A tyrosine stands out from a helix of the target, a TIGR00299 family protein from unclassified Candidatus Omnitrophota. Beside it lie two more aromatic rings, a pair of glutamates and the edge of a sheet. All structures and binding effects described here are computed, not measured.

Target sequence: MRKKFLRDTIYVIETNIDDMSPVIYETVFEKLYSRGALEVFLTPVQMKKVRPGILLTALVPKNKLKKIAEVIFRETTSFGMRYYEAKRLKLLRKTGEKKEKLGKMRVNKGYIGKELVKISPEYNDCRKIASKKNIPLHEFLS

Starting minibinder, 84 residues: DDSADGELVRKLKVPNLTAKVFRLEDGRLVAVFRLTNVSMEEAKRLSREVLRRWGLKLAPGAEIQPVALPGGNALIFSVRVEEA

That tyrosine, Tyr33, meets binder residues Phe22, Leu24, Val30, Val32 and Ser78. Farther along, the binder's Ile76 and Leu69 cover target Tyr25. Each variant is built on the template, the best design so far, and compared with it.

The first variant changes Gly6 to Ala and Gly72 to Met, both in binder loops. Gly6 makes a backbone hydrogen bond with target Ser34, while Gly72 grazes target Pro22. The result is a predicted gain, and this variant becomes the template. Ala6 loses the hydrogen bond, but Met72 rests against target Ser21 and Pro22. Added nonpolar burial may be responsible, although neither mutation is tested alone.

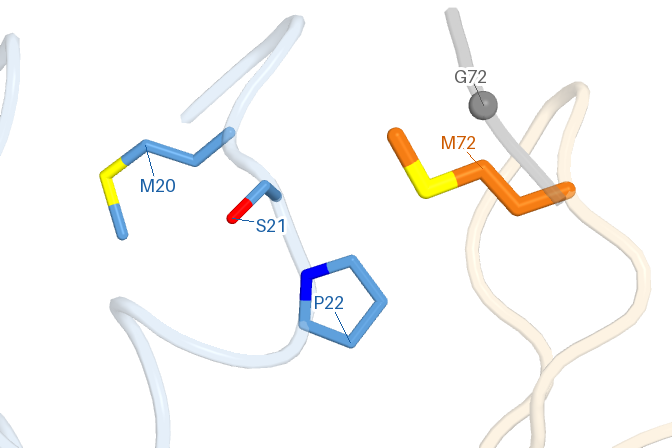
Gly72 to Met near target Met20, Ser21 and Pro22, with the old residue gray, the new orange and the target blue. In every panel, a dashed line is a polar contact in that particular model; only those that persist from model to model count as bonds in the text.

Next, Leu12 to Ala accompanies Lys20 to Ile. Leu12, on the first strand, has no steady partner. Lys20, on the second, pairs with target Glu26 in this template, rather than Glu30 as at the start. Computed binding goes down sharply, and the binder cannot be placed reliably. Removing a positive charge beside the glutamates is a plausible cause, though shortening Leu12 could also weaken the fold.

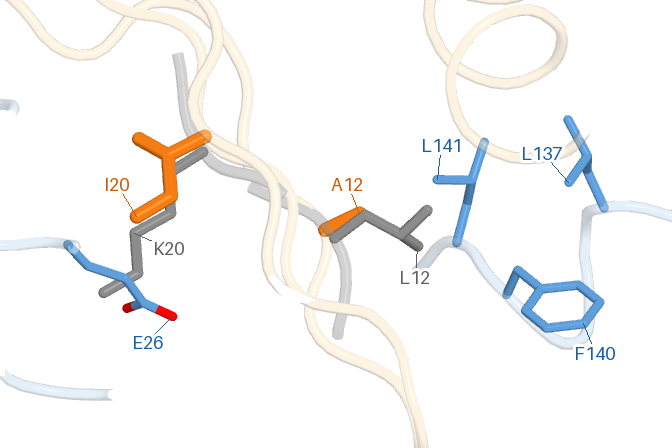
Leu12 to Ala and Lys20 to Ile, with target Glu26, Leu137, Phe140 and Leu141.

Arg52 to Asp and Pro60 to Trp alter a helix residue near the like-charged target Arg127 and a loop residue touching target Arg93. The pair is predicted to be harmless but no better, so the template stays. Asp52 forms a salt bridge with Arg127, and Trp60 touches target Arg93 and Asn108. These peripheral contacts may be too exposed to contribute much.

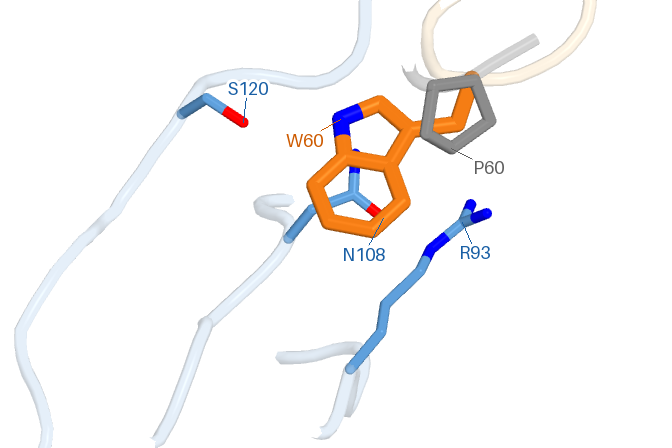
Pro60 to Trp, with target Arg93, Asn108 and Ser120.

In the binder's opening loop, Ser3 to Glu and Asp5 to Arg replace two partners of target Arg35, the aspartate through a salt bridge. Computed binding holds level. Glu3 takes over the bridge while Arg5 only brushes target Ser34, so one charge pair probably just substitutes for another.

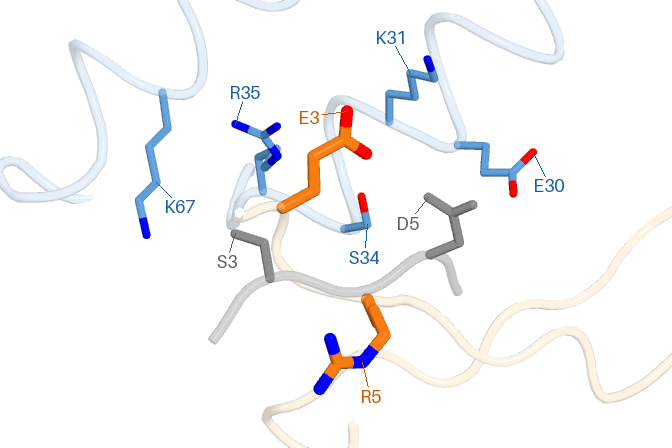
Ser3 to Glu and Asp5 to Arg, near target Ser34 and Arg35.

Thr18 to Val changes a strand residue that skims target Glu26, and Met72 to Gly removes the side chain lying on target Ser21 and Pro22. The variant matches the template in silico. Val18 still skims Glu26, and Gly72 has no lasting contact. This suggests that the methionine is dispensable, unless the valine offsets its loss.

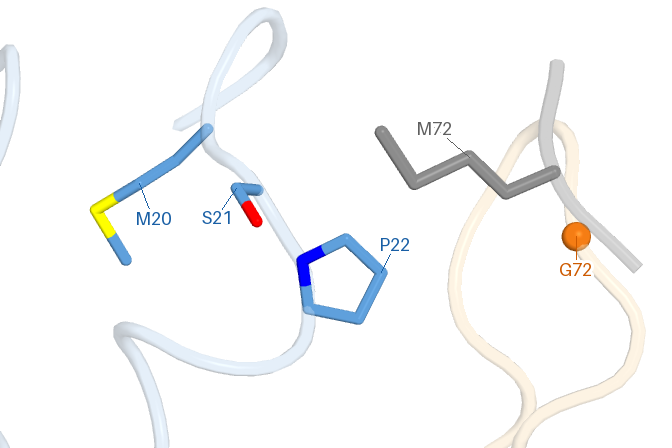
Met72 to Gly, with target Met20, Ser21 and Pro22.

Val14 to Tyr, on the first strand, and Ala84 to Asp, at the chain's end, replace residues without steady target partners. Neither gain nor loss is predicted. Tyr14 reaches target Leu141, while Asp84 pairs with target Arg106 and hydrogen bonds to Asn124. Binder Asp2 loses its salt bridge to target Lys67, which may offset these additions.

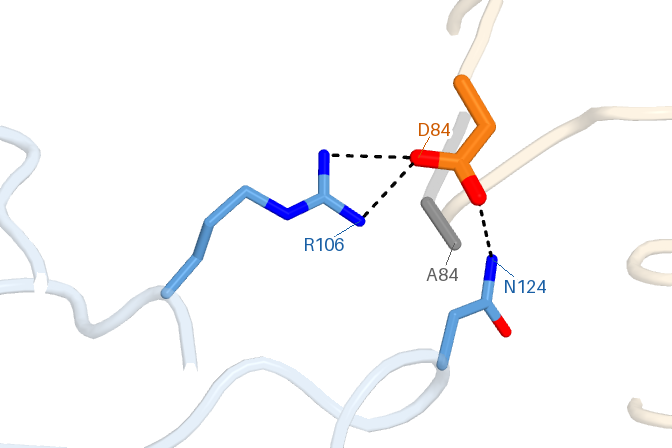
Ala84 to Asp, with target Arg106 and Asn124.

Another variant combines Phe22 to Pro with Met72 to Arg. Phe22 lies against target Glu30 from the second strand, and Met72 against target Ser21 and Pro22. A large predicted loss follows, with no dependable model of the complex. Proline lacks the backbone amide hydrogen used in strand pairing, so a disturbed sheet is a likely cause, although the arginine may contribute.

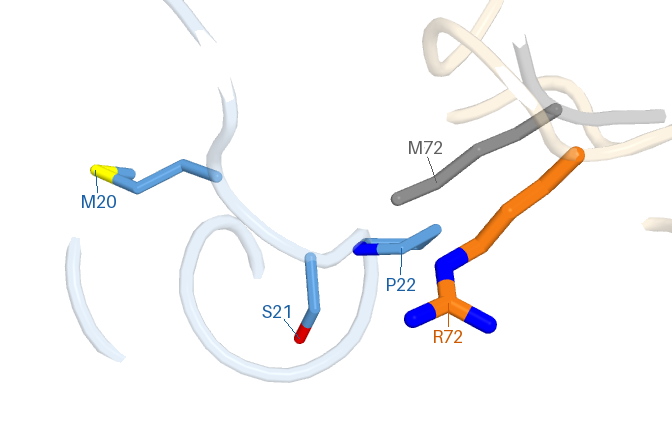
Met72 to Arg, overlaid on the template's pose near target Met20, Ser21 and Pro22.

Arg52 to Lys retains the positive charge near target Arg127, while Leu56 to Tyr enlarges a strand residue lightly touching target Asn124. Predicted binding is essentially unchanged. Neither new side chain keeps a target contact, consistent with both positions lying outside the main interface.

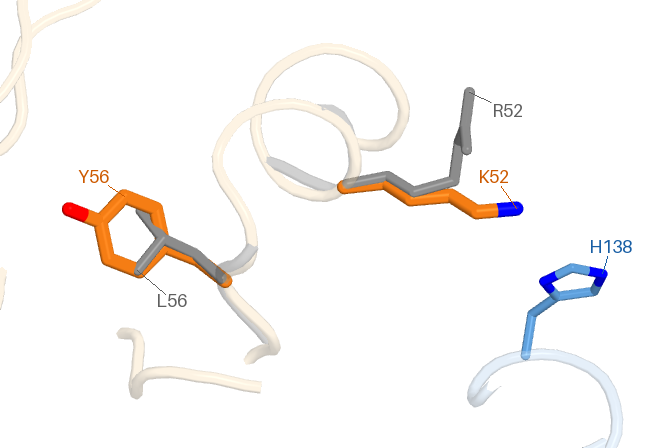
Arg52 to Lys and Leu56 to Tyr near target His138, with the template overlaid on the new pose.

Arg34 to Leu comes with Arg45 to Val. Binder Arg34, on the third strand, touches target Pro22 and pairs with Glu26, whereas Arg45, in the binder's helix, has no regular partner. This variant is expected to be a much weaker binder. Leu34 retains only Pro22, Val45 meets target Ile129, and binder Leu69 leaves target Ile54. Leucine may be too short to cover the surface around Glu26, but the helix mutation could share the blame.

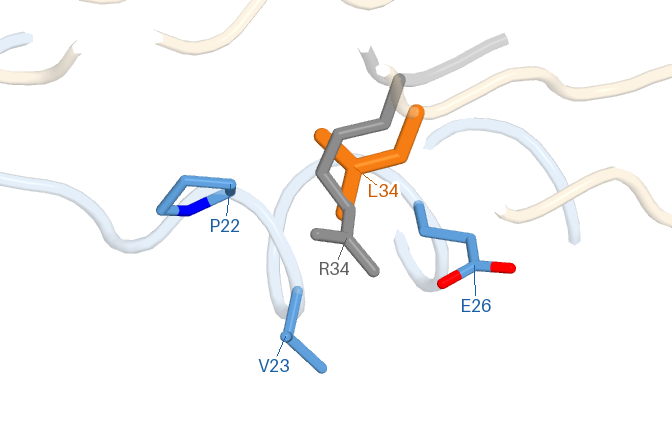
Arg34 to Leu, with target Pro22, Val23 and Glu26.

Ser78 to Ile and Arg80 to Trp both fall on the fifth strand. Ser78 touches target Phe29 and hydrogen bonds to Tyr33 and the Val40 backbone, while Arg80 grazes target Tyr33, Leu38 and Glu39. The variant badly underperforms in silico, and no convincing bound arrangement emerges. Isoleucine cannot supply the hydroxyl's hydrogen bonds, and two bulky replacements probably crowd the site.

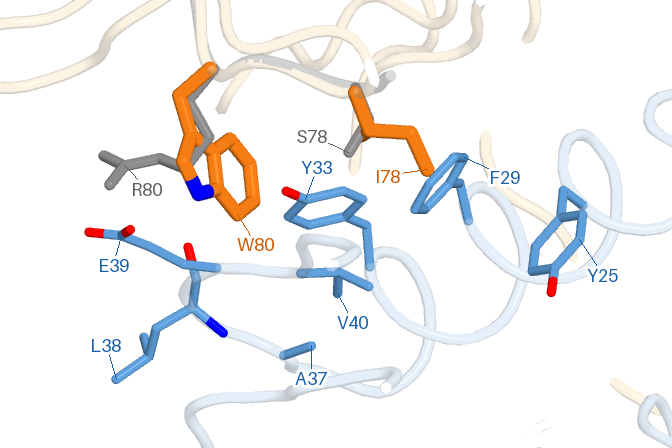
Ser78 to Ile and Arg80 to Trp, overlaid on the template's pose near target Phe29, Tyr33, Glu39 and Val40.

Arg52 to Asp returns, now with Ala84 to Arg. In the template, Arg52 sits near target Arg127 and Ala84 has no stable contact. The predicted effect is neutral. Asp52 again pairs with Arg127, while Arg84 hydrogen bonds to target Asn124 but approaches the positive Lys128. Relieving the repulsion at position 52 appears to count for little.

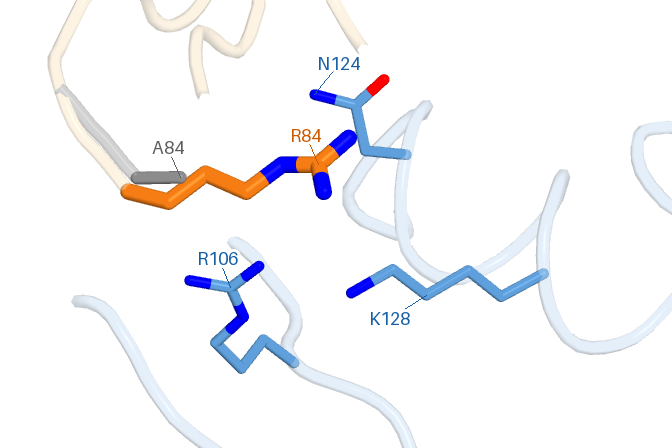
Ala84 to Arg near target Arg106, Asn124 and Lys128, with the template overlaid on the new pose.

Phe22 to Tyr adds a hydroxyl to the ring beside target Glu30, and Arg34 to Phe replaces the partner of target Pro22 and Glu26. Together they are predicted to be very harmful, leaving the binder's placement uncertain. The hydroxyl may fit poorly, or the new ring may not suit this template, and there are no reliable contacts to decide the matter.

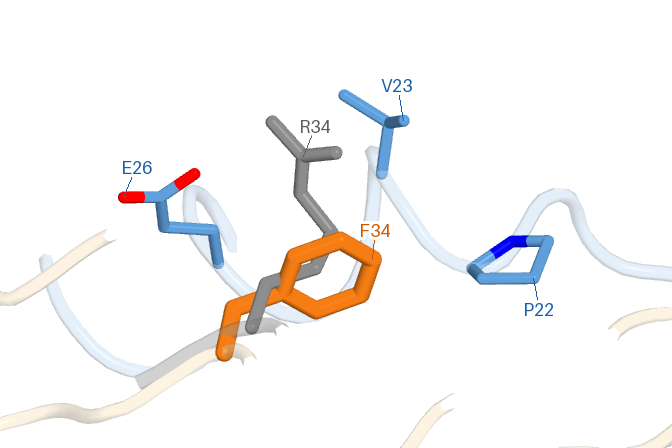
Arg34 to Phe, with target Pro22, Val23 and Glu26.

Ala6 to Glu is paired with Arg53 to Gly. Ala6 lightly touches target Glu30 and Ser34, while Arg53, in the helix, makes no steady contact. Computed binding goes down. Glu6 presses against both target residues, bringing its negative charge close to Glu30. Repulsion is a reasonable explanation, though glycine may also loosen the helix.

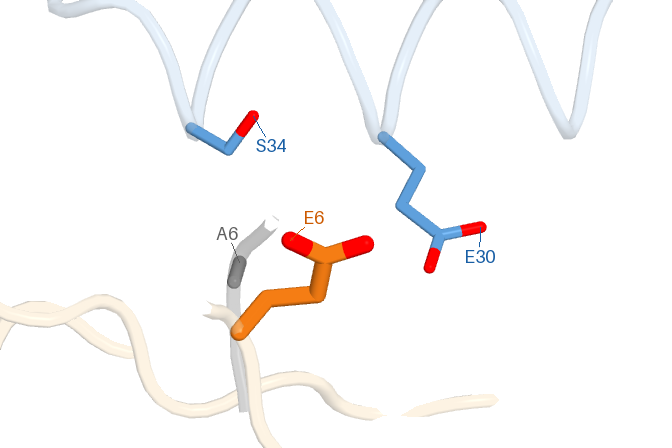
Ala6 to Glu, with target Glu30 and Ser34.

Leu46 to Pro changes a helix residue with no steady target contact, and Leu69 to Pro a loop residue nestled among target Pro22, Tyr25 and Ile54. The predicted loss is large. Pro69 keeps only Tyr25, and Pro46 finds no partner. Both reduced nonpolar coverage and a distorted helix are plausible causes.

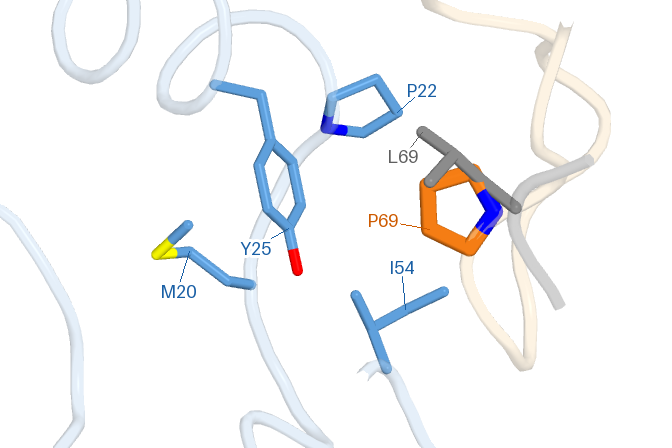
Leu69 to Pro, with target Met20, Pro22, Tyr25 and Ile54.

Ala6 to Gly and Glu25 to Pro alter two loops. Ala6 brushes target Glu30 and Ser34, and Glu25 has no lasting partner in the template. Computed binding goes up, and both mutations join Met72 in a new template. The Gly6 backbone hydrogen bonds to Glu30 and Ser34, and Pro25 leans on Ser34, although binder Ser78 loses its bond to target Tyr33. Glycine may allow a closer approach while proline steadies its loop, but their shares cannot be separated.

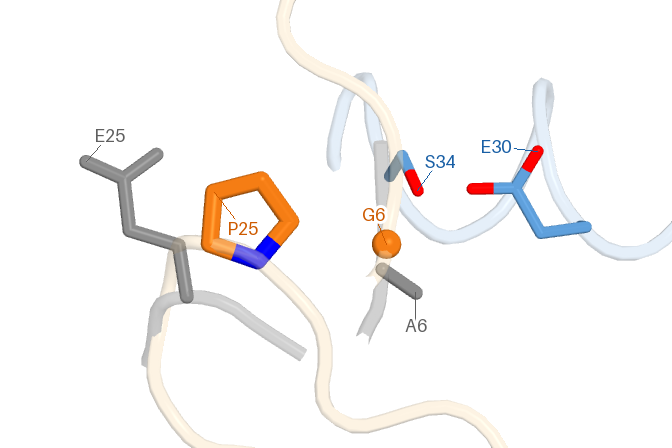
Ala6 to Gly and Glu25 to Pro, with target Glu30 and Ser34.

Asp1 to Ala is combined with Lys20 to Ile. The terminal Asp1 touches target Lys67, and Lys20 forms a salt bridge with target Glu26. The variant underperforms in silico by a wide margin. The binder shifts, Ala1 loses contact, and Ile20 lies against target Glu30 without balancing its charge. Both variants carrying Ile20 fare poorly, which suggests that the lysine matters, though neither isolates it.

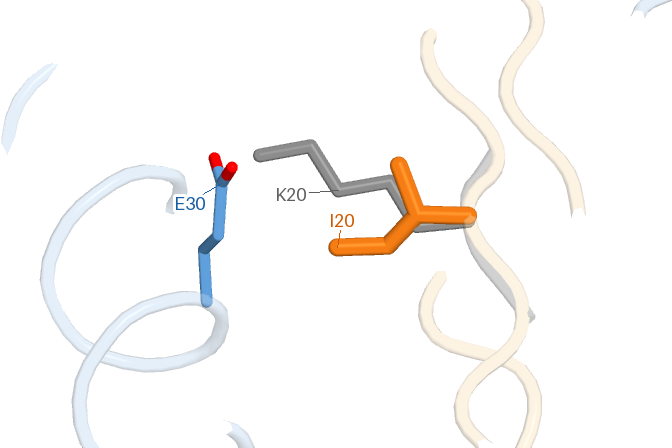
Lys20 to Ile near target Glu30, with the template overlaid on the new pose.

Leu24 to Thr and Arg34 to Phe alter the second and third strands. Leu24 touches target Tyr33, while Arg34 contacts target Pro22 and pairs with Glu26. This variant is expected to be a stronger binder and becomes the template. The binder repositions, with Thr24 reaching target Tyr33 and Leu38, and Phe34 lying across target Val23 and Glu26. A broad ring can apparently stand in for the salt bridge here. The earlier loss with Phe34 may therefore reflect Tyr22 or the different surrounding residues.

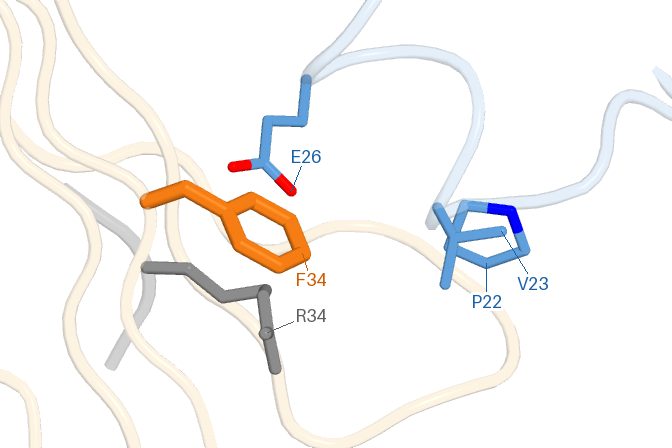
Arg34 to Phe, beside target Pro22, Val23 and Glu26.

This last template is the best design overall and far outperforms the start in silico, with a confidently modelled interface. It carries Leu24 to Thr, Glu25 to Pro, Arg34 to Phe and Gly72 to Met.

Final sequence: DDSADGELVRKLKVPNLTAKVFRTPDGRLVAVFFLTNVSMEEAKRLSREVLRRWGLKLAPGAEIQPVALPGMNALIFSVRVEEA

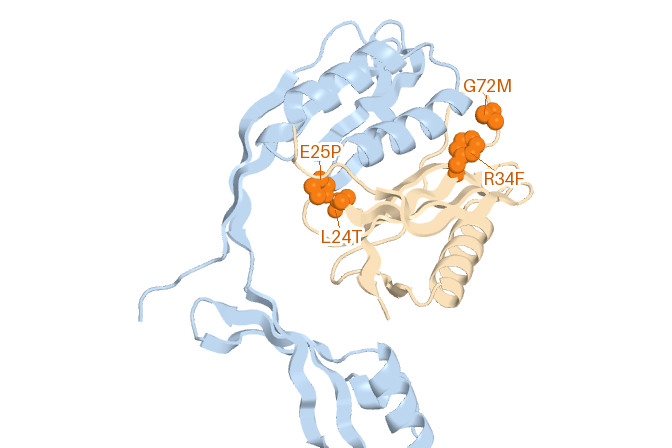
The final complex, with the target pale blue, the binder pale orange and side chains that differ from the start as orange spheres.

The predictions favor an intact binder sheet whose nonpolar Phe22, Val30, Val32 and Ile76 cover target Tyr25, Phe29 and Tyr33. Within that face, they favor a small hydroxyl at position 78 for target Tyr33 and the Val40 backbone, and a positive side chain at position 20 for the target's glutamates. Around target Pro22 and Val23, the preferred binder offers sizeable nonpolar groups, Leu69 and Phe34, with Met72 apparently optional. Toward the other end of that target helix, it combines Gly6, Thr24 and Pro25.

The paired mutations argue against proline in the binder's strands or helix or at position 69, an acid at 6, isoleucine at 20, tyrosine at 22, leucine at 34, and added bulk at 78 and 80. New salt bridges at the rim bring little predicted benefit.